Mutations in a nanobody directed at a shikimate kinase

The target is shikimate kinase from a Clostridiaceae bacterium.

Target sequence: MATGVKGTGNIILIGMPGSGKSTVGPLLARRTGKGFVDTDEIIRSAEGRDLSEIVRSEGHVRFLELQERIITSMGFRDHVIATGGGVVKSDGLMRFFRQIGTIIYLDEDPSTLEQRLAPGRRLARPEGQTFMAVYEDRKPLYFRYADHVIDCRGKTVDEIVTEITEILDDE

Starting nanobody, numbered sequentially rather than by an antibody scheme: QVQLVESGGGLVQPRGSLRLSCAASGFTISDYSISWYRQAPGKEREMVSTIVVSIGLANYSDSVKGRFTISRDNAKNTVYLHMNSLKPEDTAVYYCNASGLPGDPWGQGTQVTVSS

All structures and binding effects described here are predicted by computation, and none has been measured.

The mutation S30G, in the nanobody's CDR1, leaves predicted binding essentially unchanged. It removes a small polar side chain and gives the backbone more freedom. Neither the starting design nor the mutant adopts a reliable position on the target, so there are no contacts to compare. The starting design remains the running best.

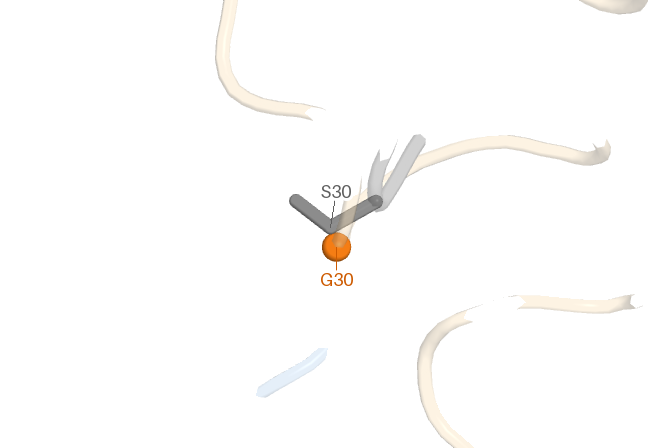
The S30G site, with no target residue near enough to draw; close-ups show the old side chain in gray, the new one in orange and target residues in blue. Each close-up shows one of several predicted models, with close polar atoms joined by dashes; the text goes by what most predictions agree on, which may be fewer bonds.

With G100N, in CDR3, the nanobody comes out behind in the prediction. Asparagine adds an amide that can donate and accept hydrogen bonds, but the binding arrangement stays uncertain and no partner can be assigned to it. Gly100 is retained.

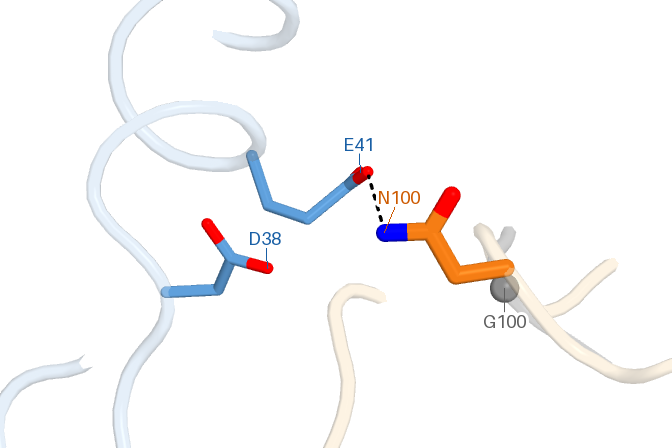
G100N with target residues Asp38 and Glu41.

V52M, in CDR2, is computed to be unfavorable. A compact, branched side chain gives way to a longer, flexible one. The complex is too poorly defined to show why this costs anything, and the mutation is dropped.

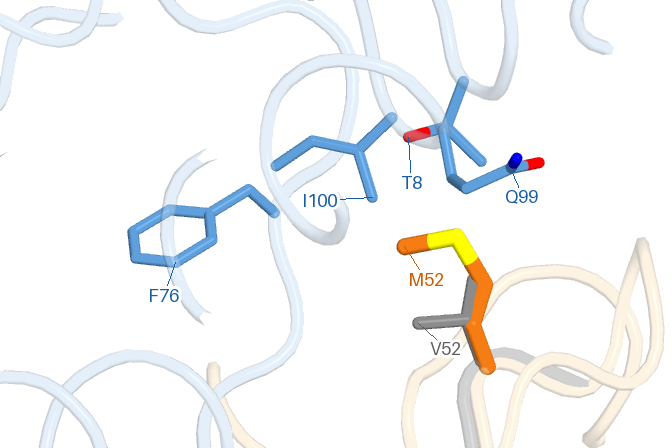
V52M, with the old binder laid onto the new pose, near target Thr8, Phe76, Gln99 and Ile100.

The mutant D31Q+I55M+S99Q alters CDR1, CDR2 and CDR3 together, and its predicted binding is reduced. It removes a negative charge and lengthens all the side chains involved, without settling on the target. The loss cannot be traced to any one mutation, and none is kept.

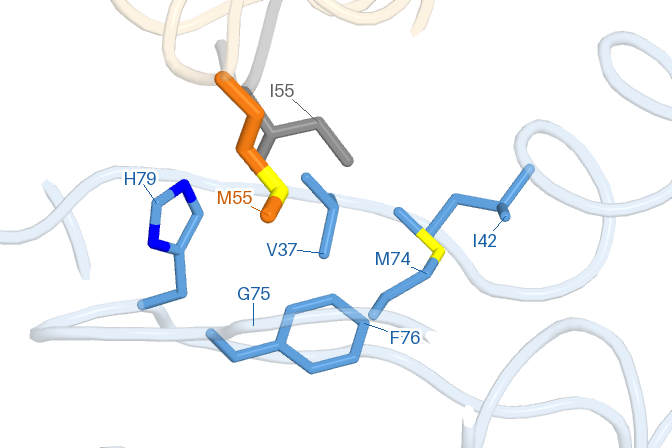
I55M with target residues including Val37, Ile42, Met74 and His79.

A58P, in CDR2, is expected to hurt. Proline restricts the backbone and lacks an amide hydrogen, which might disturb the nanobody's local structure, but there is no dependable model of the complex to test that idea. Ala58 stays.

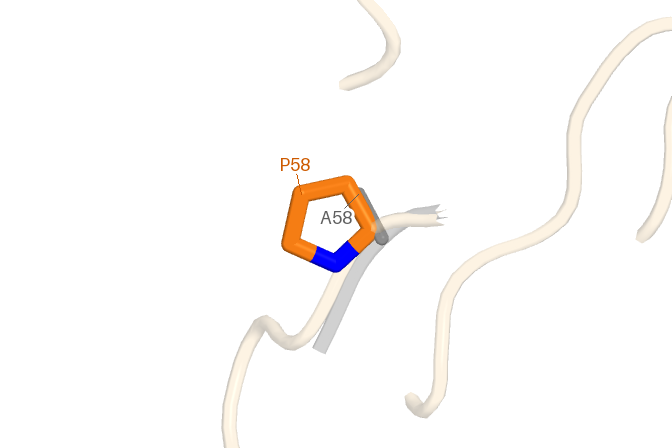
A58P, with the old binder laid onto the new pose and no target residue within drawing range.

The CDR1 mutant D31G is inferior to the running best by the score. Its placement is again unresolved, so contacts offer no explanation. Simply removing the aspartate's charge along with its side chain appears not to be enough, and the mutant is set aside.

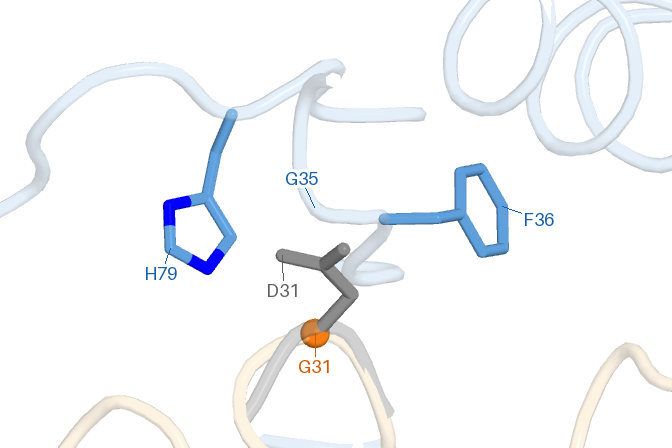
D31G, with the old binder laid onto the new pose, beside target Gly35, Phe36 and His79.

S54V, in CDR2, also falls behind in the prediction. Valine replaces a hydroxyl that can form hydrogen bonds with a branched hydrocarbon that cannot. With the docking in doubt, it is unclear whether that is the cause. Ser54 is kept.

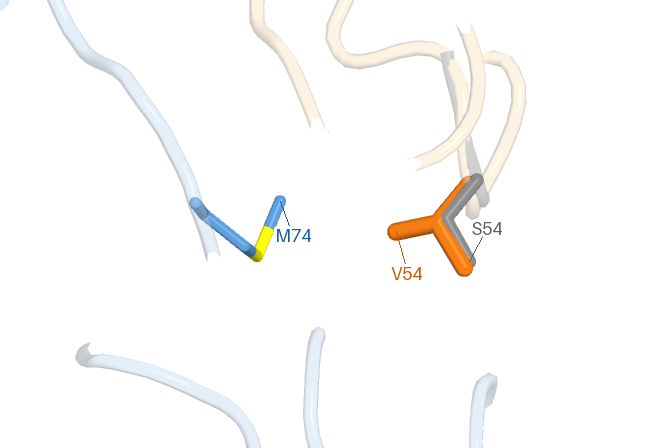
S54V, with the old binder laid onto the new pose, near target Met74.

Predicted binding is reduced by N59F, in CDR2. A large aromatic ring takes the place of a polar amide, yet no trustworthy interface emerges to account for the result. The running best is still the starting design.

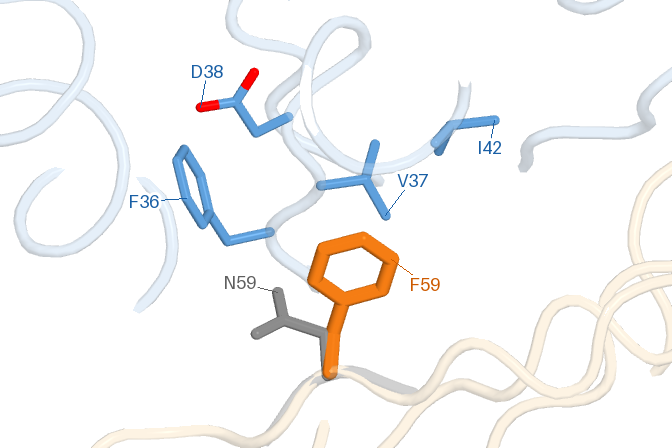
N59F, with the old binder laid onto the new pose, near target Phe36, Val37, Asp38 and Ile42.

D31F, in CDR1, comes out ahead in the prediction. Where the Asp31 design had no settled position, the mutant has a defined one, with Phe31 lying against the target's helical Pro26, Ala29 and Arg30 and against Phe36 on a strand. These residues offer rings, a methyl group and the hydrocarbon stem of an arginine, all suitable neighbors for a phenyl group. Since glycine at this position was unfavorable, the gain probably comes from covering this patch and not merely from losing a charge. This mutant becomes the running best.

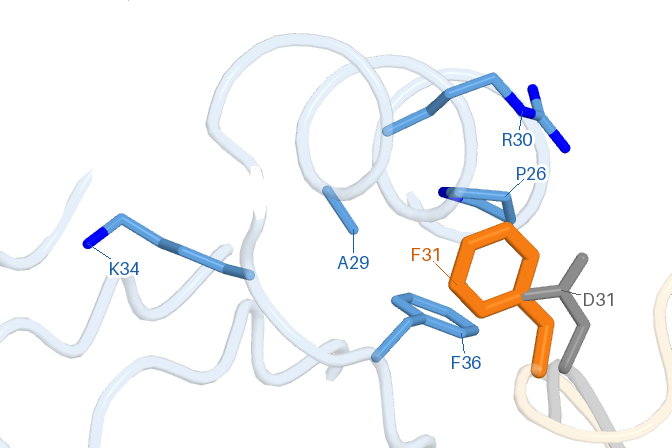
D31F with target Pro26, Ala29, Arg30, Lys34 and Phe36.

Adding S99R, in CDR3, improves predicted binding by a large margin. Ser99 forms hydrogen bonds with Glu41 and Arg44 on a target helix. Arg99 instead makes a salt bridge with Glu41 and rests against Arg44. This brings like charges close together, but arginines can stack, especially with a carboxylate nearby to offset the repulsion. In CDR2, the nanobody's Ser54 gains a hydrogen bond to the backbone of target Phe36, and its Leu57 now meets target Ser45. The benefit may therefore reflect better seating of the whole nanobody as well as the new charge pair. Arg99 is carried forward.

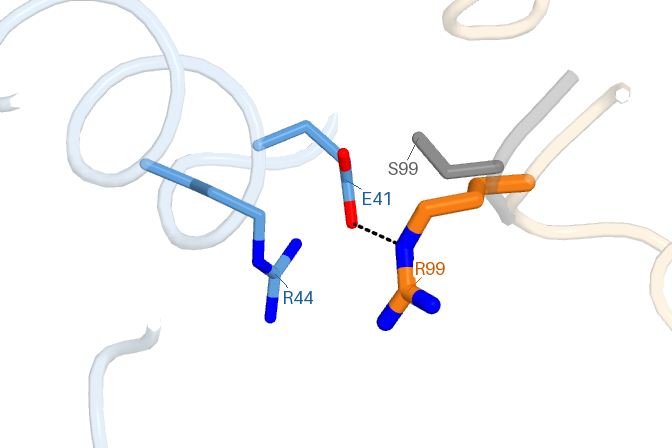
S99R with target Glu41 and Arg44.

S33T, in CDR1, is computed to be favorable. Threonine preserves the serine's hydrogen bond to target Glu41. It loses the serine's close packing with that residue, while the nanobody's Arg99 gains such packing. The added methyl group may steady the hydroxyl or adjust the neighboring side chains, although the contacts do not establish this. Thr33 joins the running best.

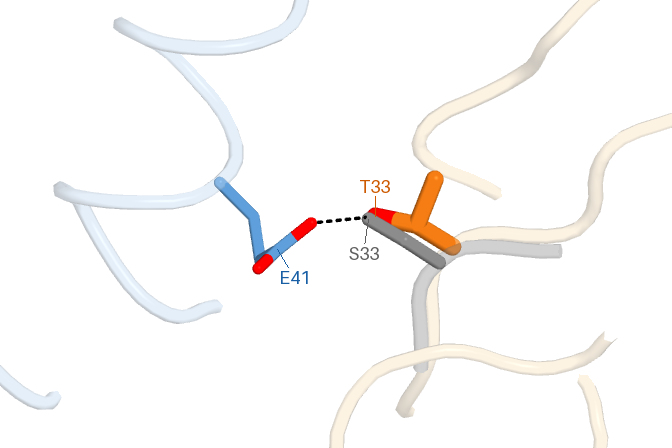
S33T with target Glu41.

The CDR2 mutation I55L is expected to hurt. Ile55 sits against target Ile42, and Leu55 keeps that contact while also reaching Val37. However, the nanobody's Val52 loses its own contact with Ile42. Leucine and isoleucine differ only in where they branch, so shape seems to matter here: reaching farther may spoil a neighbor's fit. Ile55 is retained.

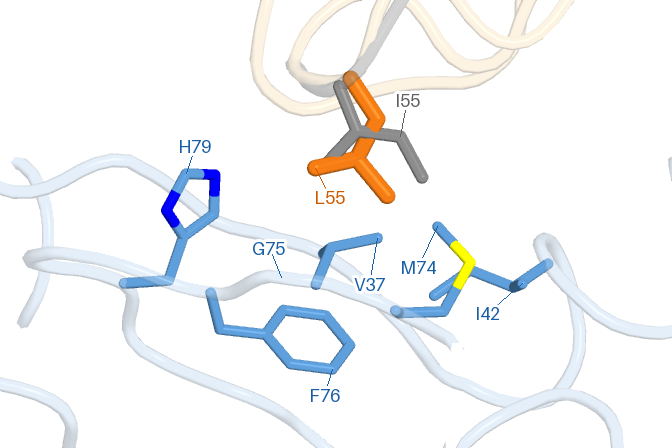
I55L with target Val37, Ile42, Met74, Gly75, Phe76 and His79.

A58T+G100N+L101A, which changes CDR2 and CDR3, is superior to the running best by the score. Nanobody positions 58 and 101 have no persistent contact with the target before or after. Gly100 has none either, whereas Asn100 lies against target Glu41 and forms a hydrogen bond with it, a natural pairing of amide and carboxylate. That is a plausible source of the gain, but the mutations arrive together and none can be credited alone. G100N by itself was unfavorable in the starting design, so any benefit it brings would seem to depend on the surrounding sequence, perhaps on an interface already in place. All three mutations are carried forward.

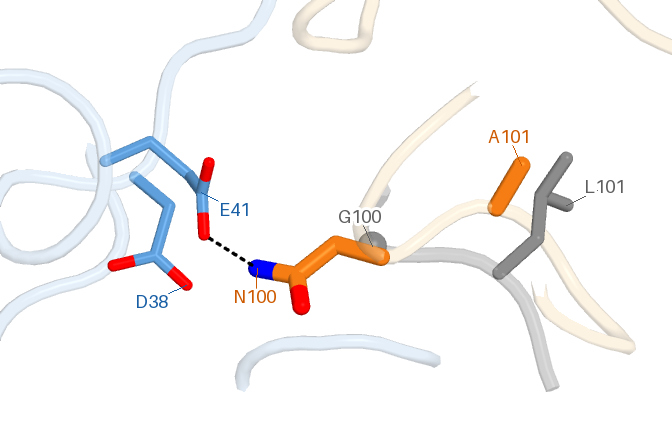
G100N and L101A with target Asp38 and Glu41.

F31D restores the original CDR1 residue, and predicted binding is greatly reduced. Phe31 covers target Pro26, Ala29, Arg30, Gly35 and Phe36, and Asp31 trades all of this for a salt bridge with Arg30. The disruption spreads: the nanobody's Ser54 loses its hydrogen bond to the Phe36 backbone, and its Asn100 no longer fits closely against Glu41. A charge pair appears to be a poor substitute for a ring that buries nonpolar surface and helps position the other loops. Phe31 stays.

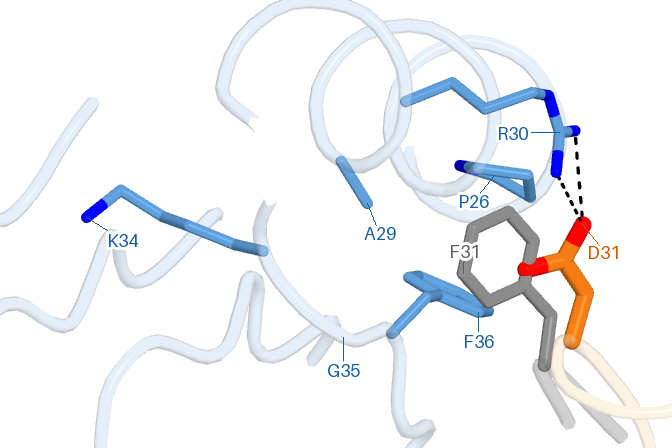
F31D with target Pro26, Ala29, Arg30, Lys34, Gly35 and Phe36.

Y32G+S54A+N100G, spanning CDR1, CDR2 and CDR3, comes out far behind in the prediction. In the running best, Tyr32 only grazes target Pro26, Ser54 forms hydrogen bonds with His79 and the backbone of Phe36, and Asn100 engages Glu41. The mutant strips away the groups responsible and no longer docks in a well-defined way. The lost hydrogen bonds may contribute, as may a looser CDR1, but the effects cannot be separated. The running best is unchanged.

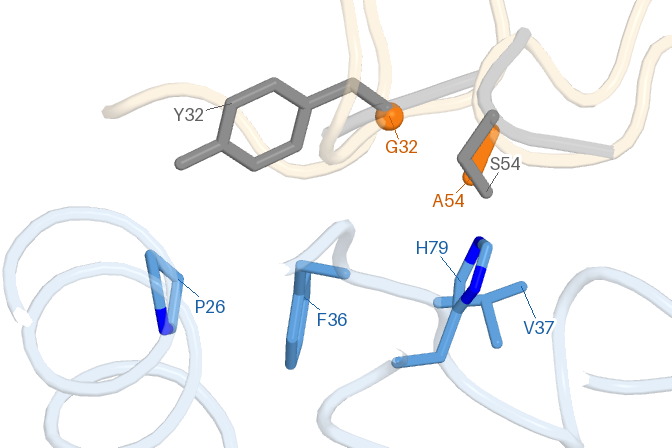
S54A and Y32G, with the mutant laid onto the earlier design's pose, near target Pro26, Phe36, Val37 and His79.

N100K, in CDR3, makes no appreciable difference to predicted binding. Lysine keeps the packing against target Glu41 and replaces the asparagine's hydrogen bond with salt bridges to Asp38 and Glu41. The charges are complementary, but their attraction may be offset by the cost of immobilizing a long side chain and displacing its water. Asn100 remains.

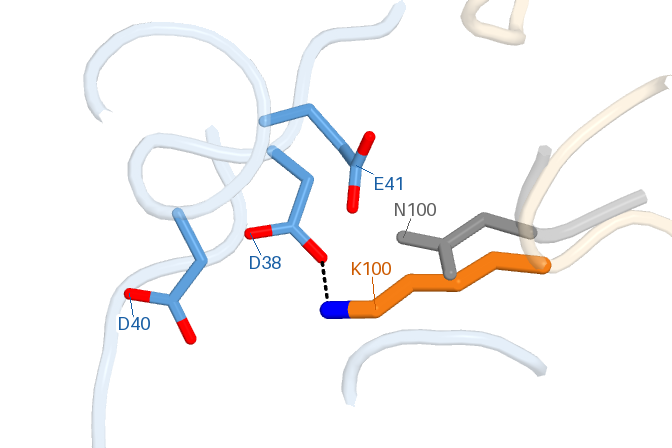
N100K with target Asp38, Asp40 and Glu41.

The best design overall carries D31F+S33T+A58T+S99R+G100N+L101A. It is far ahead of the starting nanobody in the prediction and has a confidently modelled interface.

Final sequence: QVQLVESGGGLVQPRGSLRLSCAASGFTISFYTISWYRQAPGKEREMVSTIVVSIGLTNYSDSVKGRFTISRDNAKNTVYLHMNSLKPEDTAVYYCNARNAPGDPWGQGTQVTVSS

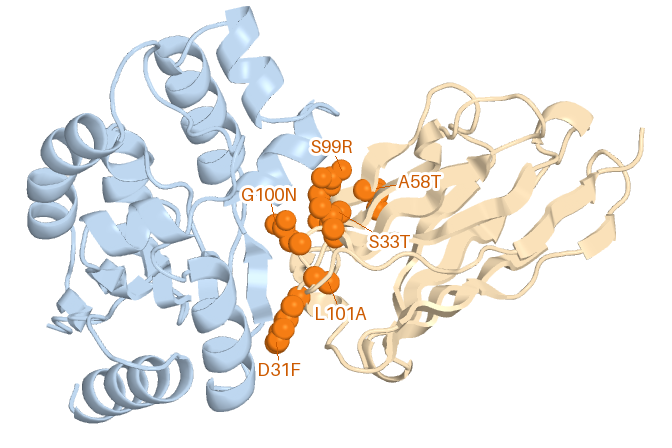
The whole final complex, with the target in pale blue, the nanobody in pale orange and side chains that differ from the start as orange spheres.

For this target, the predictions favor an aromatic anchor at nanobody position 31, where phenylalanine covers target Pro26, Ala29, Arg30, Gly35 and Phe36. They also favor polar side chains around the target's Glu41 and Arg44: threonine at 33 and asparagine at 100 form hydrogen bonds with Glu41, with lysine about equally good at 100. Arginine is preferred to serine at 99. In the final model it lies against Arg44 and its earlier salt bridge to Glu41 is not evident, so its value may not rest on charge alone.

CDR2 supplies the rest of the modelled interface. Ser54 offers a small hydroxyl-bearing side chain to target His79 and the Phe36 backbone, while the aliphatic Ile55 and Leu57 cover target Ile42. The nanobody's Thr50 and Asn59 form hydrogen bonds with target Ser45, the latter through the target's backbone, although the individual worth of these bonds is not established.

The predictions disfavor aspartate or glycine at position 31, leucine in place of Ile55, and trimming Tyr32, Ser54 and Asn100 together. V52M, S54V, A58P and N59F are unfavorable too, but were tried only before the interface was defined. Overall, the computed results favor close nonpolar fit supported by well-placed polar groups, and a new salt bridge is no assurance of a gain.